The target here is a DNA-(apurinic or apyrimidinic site) lyase from Lactobacillaceae, an enzyme that cuts DNA at sites that have lost a base; the chain used may be only one domain of it. The binder is a 64-residue minibinder made of three helices.

Target sequence: MRTIGPEPVAEQLTLAYMTATFGKSKKMIKPLLLDQSKIAGIGNIYADETLWMSKIHPMRPANSLTTDEIATLRQNIIDEMAMAIKGHGTTVHSFSTAFGEAGQFQNHLHVYGREGEPCERCGTIIEKIKVAQRGTHFCPLEQRL

Starting binder: QSMEEKIAEEVEKRLGPKYMDEAVERAKAEFRKDNSDADLKDPLDALAFAKLIMKKWREIKAAQ

Modelled complex:
Amino acid sequence: MRTIGPEPVAEQLTLAYMTATFGKSKKMIKPLLLDQSKIAGIGNIYADETLWMSKIHPMRPANSLTTDEIATLRQNIIDEMAMAIKGHGTTVHSFSTAFGEAGQFQNHLHVYGREGEPCERCGTIIEKIKVAQRGTHFCPLEQRL
Amino acid sequence: QSMEEKIAEEVEKRLGPKYMDEAVERAKAEFRKDNSDADLKDPLDALAFAKLIMKKWREIKAAQ
């Protein structure tokens, strides 16, 4: 990898950058999110969760995303990664909360590892497929090609 | 003590020690296939691993 993309913070991952970078690519959106030369630091689990939050199918060609979809995806990435930074290094404590207390969004998985379970927004059964050799979890009703 | 071991200990506190060694080994194997670059200091990565241990534990128990 020749270069590392912007960090997923508002000052670096600008709307203009995302619009330009994704608007010209025929590649599927999920592999592009995982490409460290496009955005630094997004792994498989965070890619699935942010695409679910944004209601974008992981196999959507990046250049098929509307301006509203790009803006929503950008904001969800920034918000989710900000929570990851705040919780970094307190991991054991964080999921103890998920076991013993009412779940909150920042300590909650909406699609990852939930294949066969109902989507929290619409009740549709979450599916798991392979996208670019990675296990990929999504709501088939809300996240359409 | 690795992050994997810390997470496994927390799951064991909830589920008890029965089946835990096998559940952890199955979870490690499956998790690494899709998430070799995960950072278990990240909250969602850790939660995903913990839930996978619990899933394997339930599968082993149900097969009894």

Everything below, poses and outcomes alike, is a computed estimate drawn from predicted interfaces; nobody has measured whether any of these designs binds.

In the starting model, helix 1 of the binder lies along a greasy strip of the target. Binder M3 touches target T91, I7 and E10 reach F95 (E10 also touches V92), and V11 and R14 sit against F99. Helix 2 brings binder F31 to target I45, and puts D34 in a basic corner formed by K130 and R134, next to G135. The loop that follows runs past target H88, G89 and T91. Helix 3 then covers Y46, H108 and L109 with L44 and L47, rests D45 and A48 on I45, and ends with K55 in a salt bridge to E115. Each step below changes the incumbent, meaning the best design so far, and a substitution is carried forward only if it improves on it.

The first step is D45F, on helix 3. It is predicted to strongly destabilize the complex, so the starting design remains the incumbent. Binder D45 rests against target I45, an acid beside a greasy side chain. With F45 the model no longer settles on a trustworthy placement, so there are no new contacts to read. A plausible reason is size: the aromatic ring is much bulkier than the aspartate it replaces.

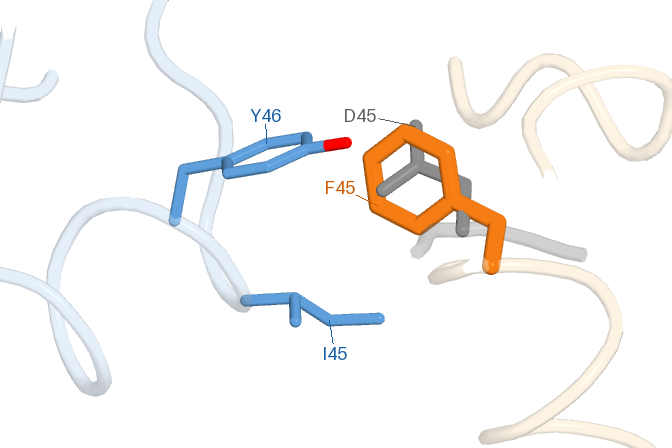
Close-up of D45F, with the old side chain in gray, the new one in orange, and target residues I45 and Y46 in blue. Each close-up shows one of several predicted models, with close polar atoms joined by dashes; the text follows the consensus of the predictions, so the two can differ.

Next comes D34N, on helix 2. This too is predicted to destabilize the complex by a wide margin, and the incumbent stays. Binder D34 forms a salt bridge with target K130, its side chain hydrogen-bonds to the backbone of G135, and its own backbone hydrogen-bonds to R134. Asparagine is close to aspartate in size but carries no charge, so losing the attraction to K130 is the likely problem. No reliable pose comes back for the variant.

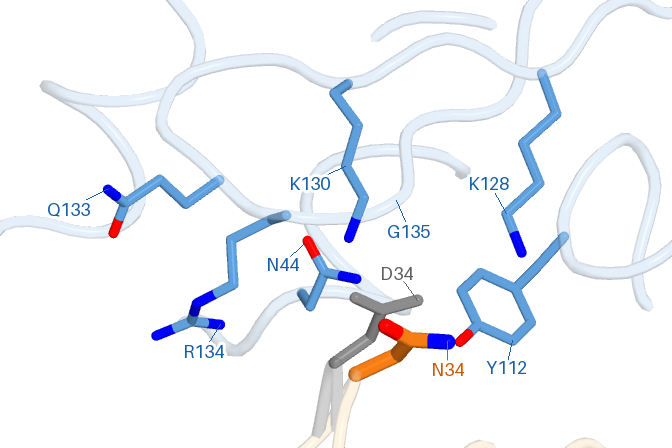
Close-up of D34N, the variant laid onto the earlier design's pose, with target residues N44, Y112, K128, K130, Q133, R134 and G135.

The third step moves to helix 1 with E10A. The complex is predicted to be stabilized, plainly though not hugely, and E10A becomes part of the new incumbent. Binder E10 lies over target V92 and F95; A10 keeps F95 but gives up V92. Fewer contacts with a better outcome suggests that a charged side chain is a poor match for this nonpolar patch. Nearby in the loop, the hydrogen bond to target H88 passes from binder D39 to D42.

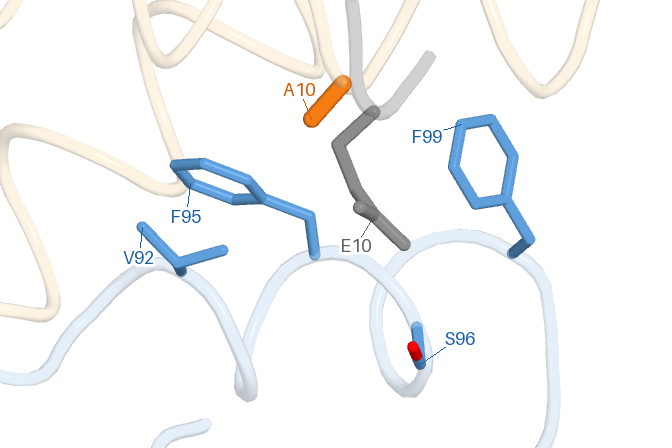
Close-up of E10A, with target residues V92, F95, S96 and F99.

On that new incumbent, L44I is tried on helix 3. It is predicted to destabilize the complex strongly and is dropped. Binder L44 packs against target Y46, N107, H108 and L109, and its backbone hydrogen-bonds to Y46. I44 keeps only Y46 and H108. Leucine and isoleucine are equally greasy, so the difference is probably one of shape. Other contacts move as well: binder D37 loses its salt bridge with target R134, P43 leaves A84, and D42 trades H88 for Y46 while D39 picks H88 up.

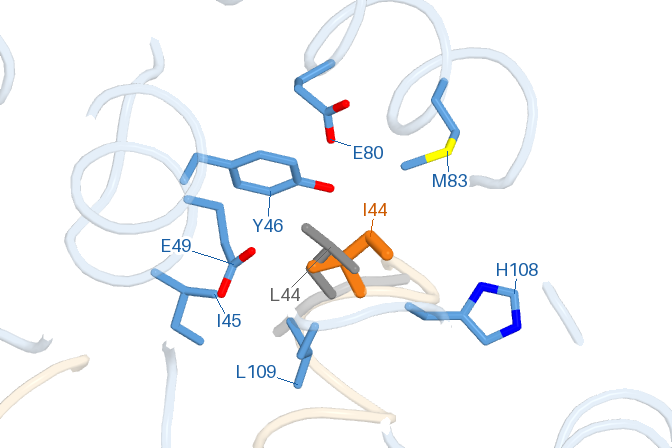
Close-up of L44I, with target residues I45, Y46, E49, E80, M83, H108 and L109.

K41H, in the loop, is the next substitution. The prediction is again a large destabilization, and the incumbent is unchanged. This one is hard to read from the contacts, because H41 still packs on target H88 and G89 and keeps the backbone-to-backbone hydrogen bond with G89. What differs is around it: binder D42 switches its hydrogen bond from H88 to Y46, and L44 loses its backbone hydrogen bond to Y46. Neither clearly accounts for so large a drop.

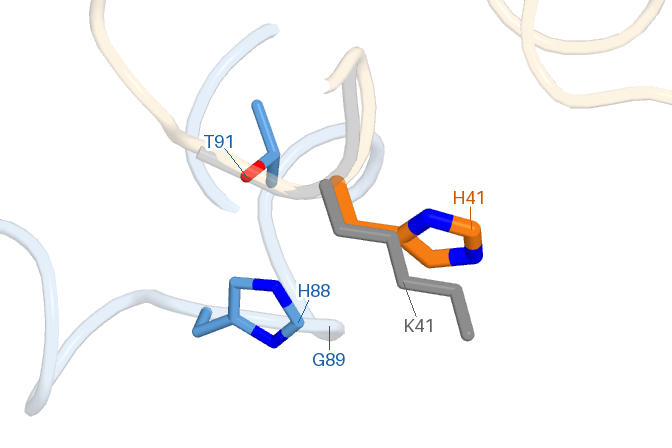
Close-up of K41H, with target residues H88, G89 and T91.

Back on helix 1, the step is I7R. It is expected to destabilize the complex badly, so I7 stays. Binder I7 packs on target F95, one of the main greasy residues of the site. Putting a long, positively charged side chain there probably costs the nonpolar contact without offering the charge a partner, and the model loses its confident placement.

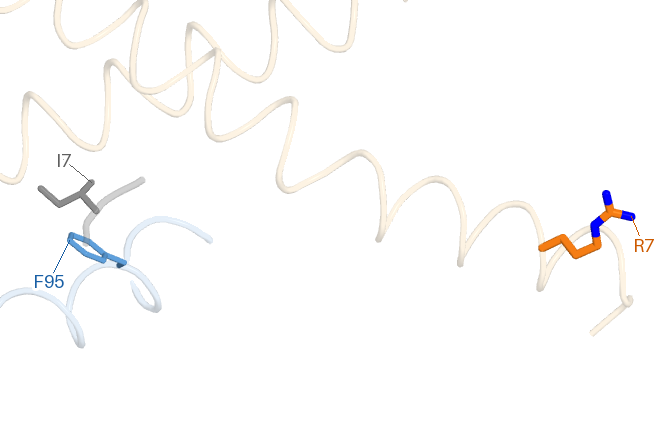
Close-up of I7R, the variant laid onto the earlier design's pose, with target residue F95.

D34Y returns to the basic corner. It, too, is predicted to destabilize the complex strongly, and the incumbent holds. In the current pose binder D34 packs on target R134, hydrogen-bonds to it through its backbone, and reaches the backbone of G135 with its side chain. Tyrosine is larger and has no negative charge to set against the surrounding lysines and arginine. Once more there is no dependable pose.

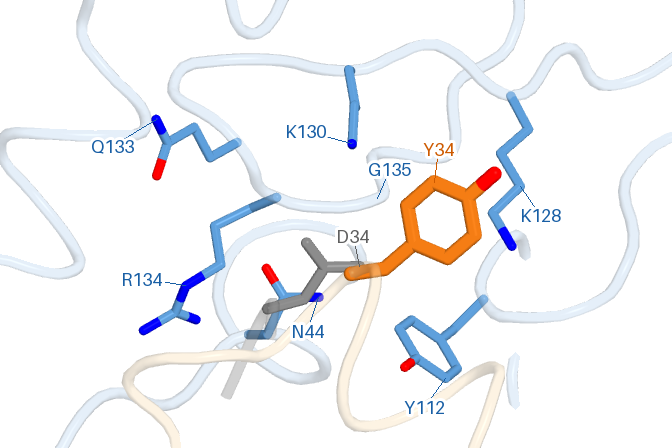
Close-up of D34Y, with target residues N44, Y112, K128, K130, Q133, R134 and G135.

Just before it in helix 2 sits F31, and the substitution is F31H. The complex is predicted to be much less stable, and F31 is kept. Binder F31 packs on target I45, while H31 makes only a marginal contact with it. Histidine is smaller and more polar, which likely suits a greasy neighbor less well. Binder L47 and A50 gain contact with F99, but D37's salt bridge to R134, K41's backbone hydrogen bond with G89 and D42's hydrogen bond to H88 all disappear.

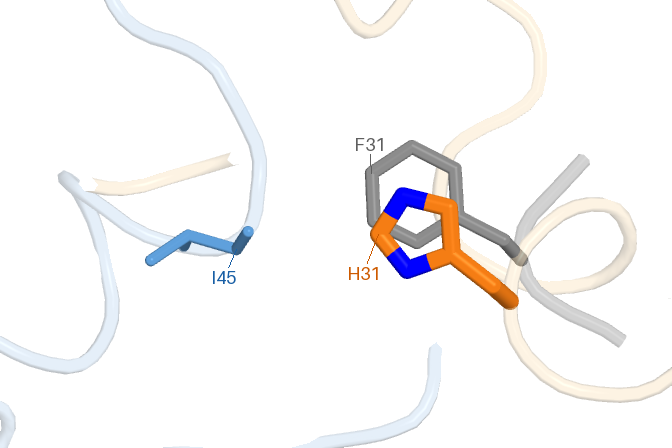
Close-up of F31H, with target residue I45.

L44N gives position 44 a second test. A strong destabilization is predicted, and leucine remains. Against target Y46, N107, H108 and L109, the binder now offers an amide in place of a greasy side chain. The loss of nonpolar character is the likely cause, and the predicted placement can no longer be trusted.

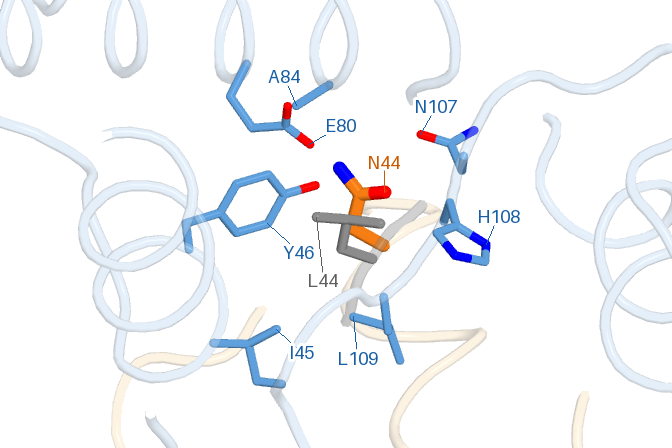
Close-up of L44N, the variant laid onto the earlier design's pose, with target residues I45, Y46, E80, A84, N107, H108 and L109.

The loop is revisited with L40K. This is predicted to destabilize the complex by a large margin, and it is not carried forward. Binder L40 only grazes target T91, so its own contacts look modest, yet with K40 the whole pose shifts and the lysine ends up at the edge of target Q36. Binder D34 now pairs with K128 and N44 instead of R134, and A10 leaves F95. The added charge and length may be what the original placement can't absorb, though the contacts don't prove it.

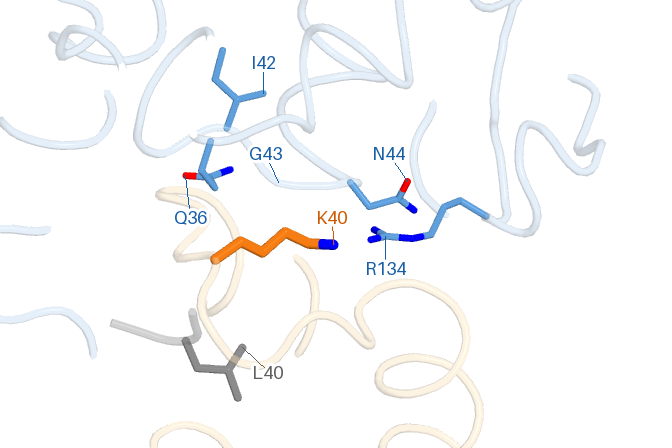
Close-up of L40K, the old binder laid onto the new pose, with target residues Q36, I42, G43, N44 and R134.

D34N is then repeated, this time with A10 in the background. The result is the same: a large predicted destabilization, with the incumbent untouched. Binder D34 here contacts target R134 and the backbone of G135, and the neutral asparagine again leaves the model without a confident pose. The need for a negative charge therefore seems not to depend on what sits at position 10.

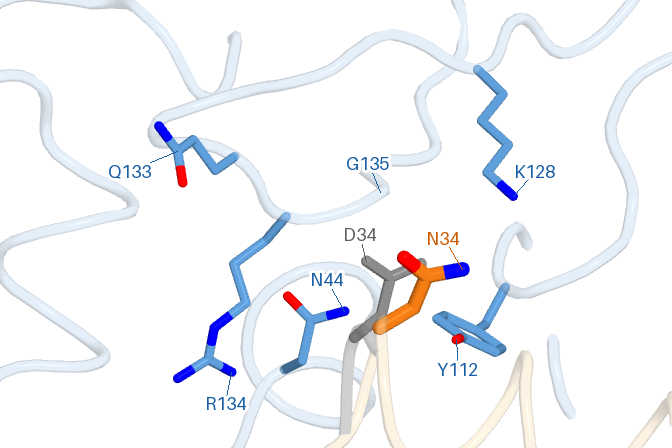
Close-up of D34N in the later background, the variant laid onto the earlier design's pose, with target residues N44, Y112, K128, Q133, R134 and G135.

R14V, on helix 1, follows. It is predicted to destabilize the complex, but less severely than most of the failures so far, and R14 stays. Both side chains pack on target F99, and the hydrogen bond to H88 moves from binder D42 back to D39. Valine is shorter and uncharged, so it may simply cover less of F99, but the listed contacts don't settle it.

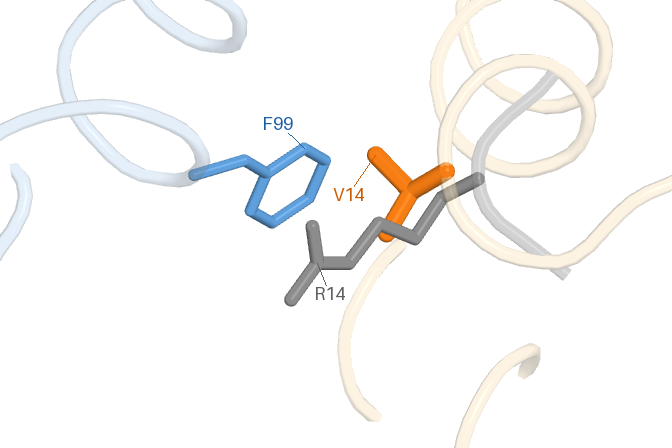
Close-up of R14V, with target residue F99.

At the start of the loop, N35M is tried. The complex is predicted to be strongly destabilized, and asparagine is retained. Binder N35 hydrogen-bonds to target N44 and Y112 and also packs on I45. Methionine could still offer grease to I45, but its side chain is a poor replacement for those polar bonds. No reliable pose survives the change.

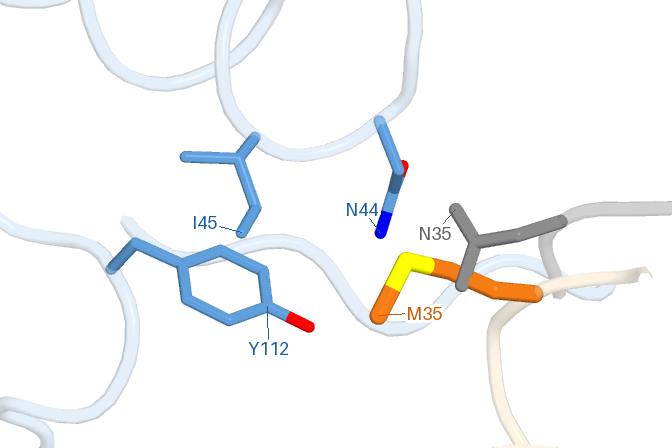
Close-up of N35M, with target residues N44, I45 and Y112.

D45I brings helix 3 back into play. This substitution is predicted to stabilize the complex, a plain gain, and it joins E10A in the new incumbent. Binder D45 touches only target I45; I45 of the binder packs on both I45 and Y46 of the target. Swapping an acid for a nonpolar side chain probably suits that surface better. The surrounding changes match those seen with L44I, including D37 losing R134 and binder K33 coming near the like-charged K130, so those shifts alone can't explain why L44I fails.

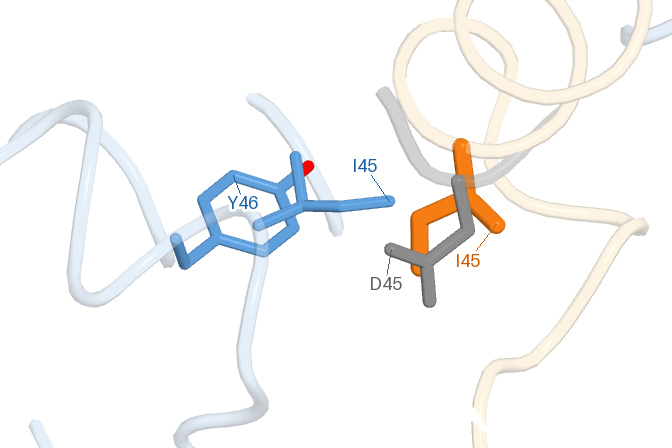
Close-up of D45I, with target residues I45 and Y46.

I45L, on the binder, asks whether any greasy residue will do. It is predicted to destabilize the complex strongly, and isoleucine stays. L45 still packs on target I45 and Y46, but binder A48 loses its contact with I45. The two side chains match in size and greasiness, so shape is the likeliest difference.

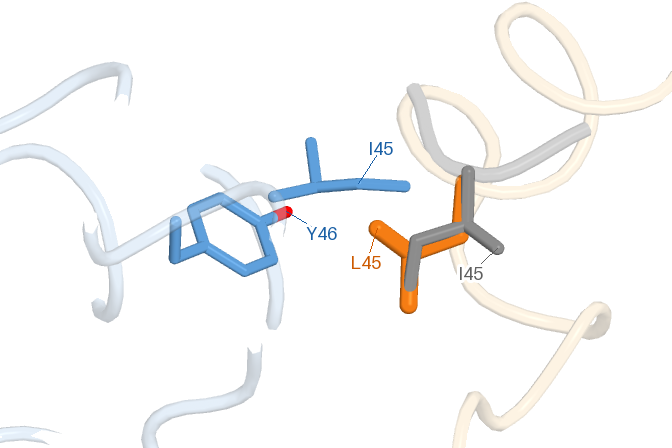
Close-up of I45L on the binder, with target residues I45 and Y46.

K51M, further along helix 3, is predicted to leave stability about where it was, so the incumbent keeps K51. Both side chains pack on target L109. The lysine's charge seems to matter little here, and its loss neither helps nor hurts noticeably.

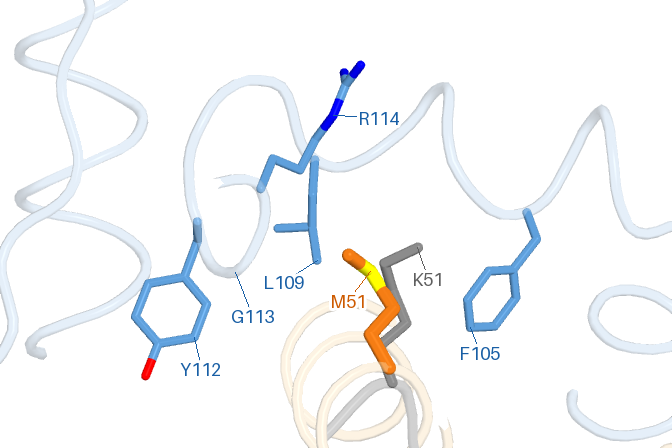
Close-up of K51M, with target residues F105, L109, Y112, G113 and R114.

R32E, on helix 2, is likewise predicted to make almost no difference, and R32 is kept. Neither side chain holds a steady contact with the target, which fits the flat result even though the charge is reversed.

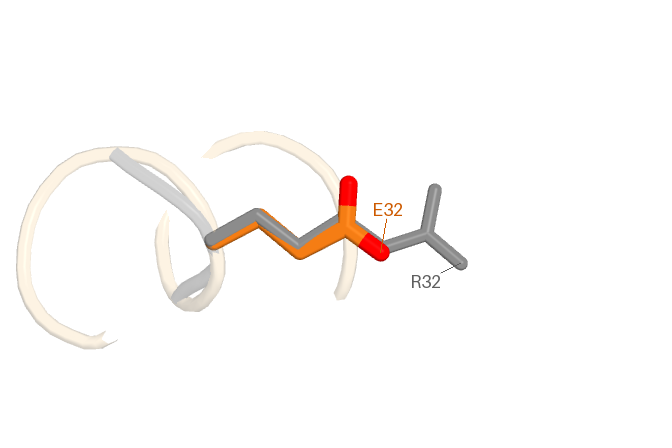
Close-up of R32E, where no target residue is close enough to be drawn.

The best design overall is therefore the starting binder with E10A and D45I, predicted to be far more stable in complex than where it began.

Final binder: QSMEEKIAEAVEKRLGPKYMDEAVERAKAEFRKDNSDADLKDPLIALAFAKLIMKKWREIKAAQ

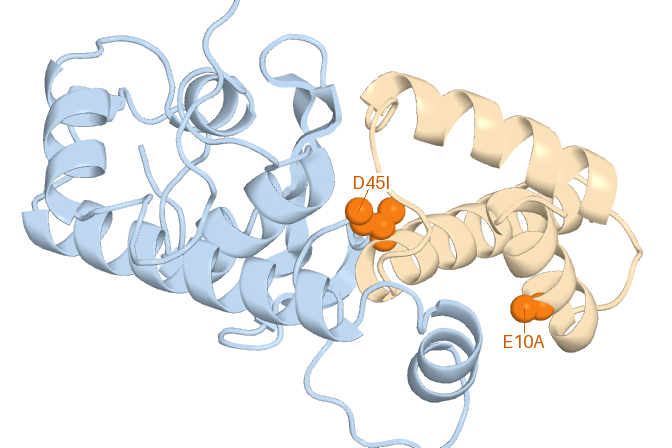
The whole final complex, with the target pale blue, the binder pale orange, and the side chains that differ from the start shown as orange spheres.

What does this target want from a binder? Along helix 1, the predictions favor nonpolar side chains facing target F95: isoleucine at 7 rather than arginine, and small alanine at 10 rather than glutamate. R14 beside F99 is better kept than cut to valine. In the basic corner near K128, K130 and R134, they favor aspartate at 34, since asparagine (twice) and tyrosine both fail. Around target I45, they favor phenylalanine at 31 over histidine, and asparagine at 35, which also bonds to Y112, over methionine. Helix 3 is the fussiest: leucine at 44 against Y46, H108 and L109, and isoleucine at 45 against I45 and Y46, with close relatives failing at both. In the loop, L40 and K41 are best left alone, though the reason for K41 is unclear. Positions 32 and 51 look tolerant of the one change tried at each. The things to avoid are charge on the greasy strip, loss of the negative charge at 34, and the assumption that one greasy residue can stand in for another.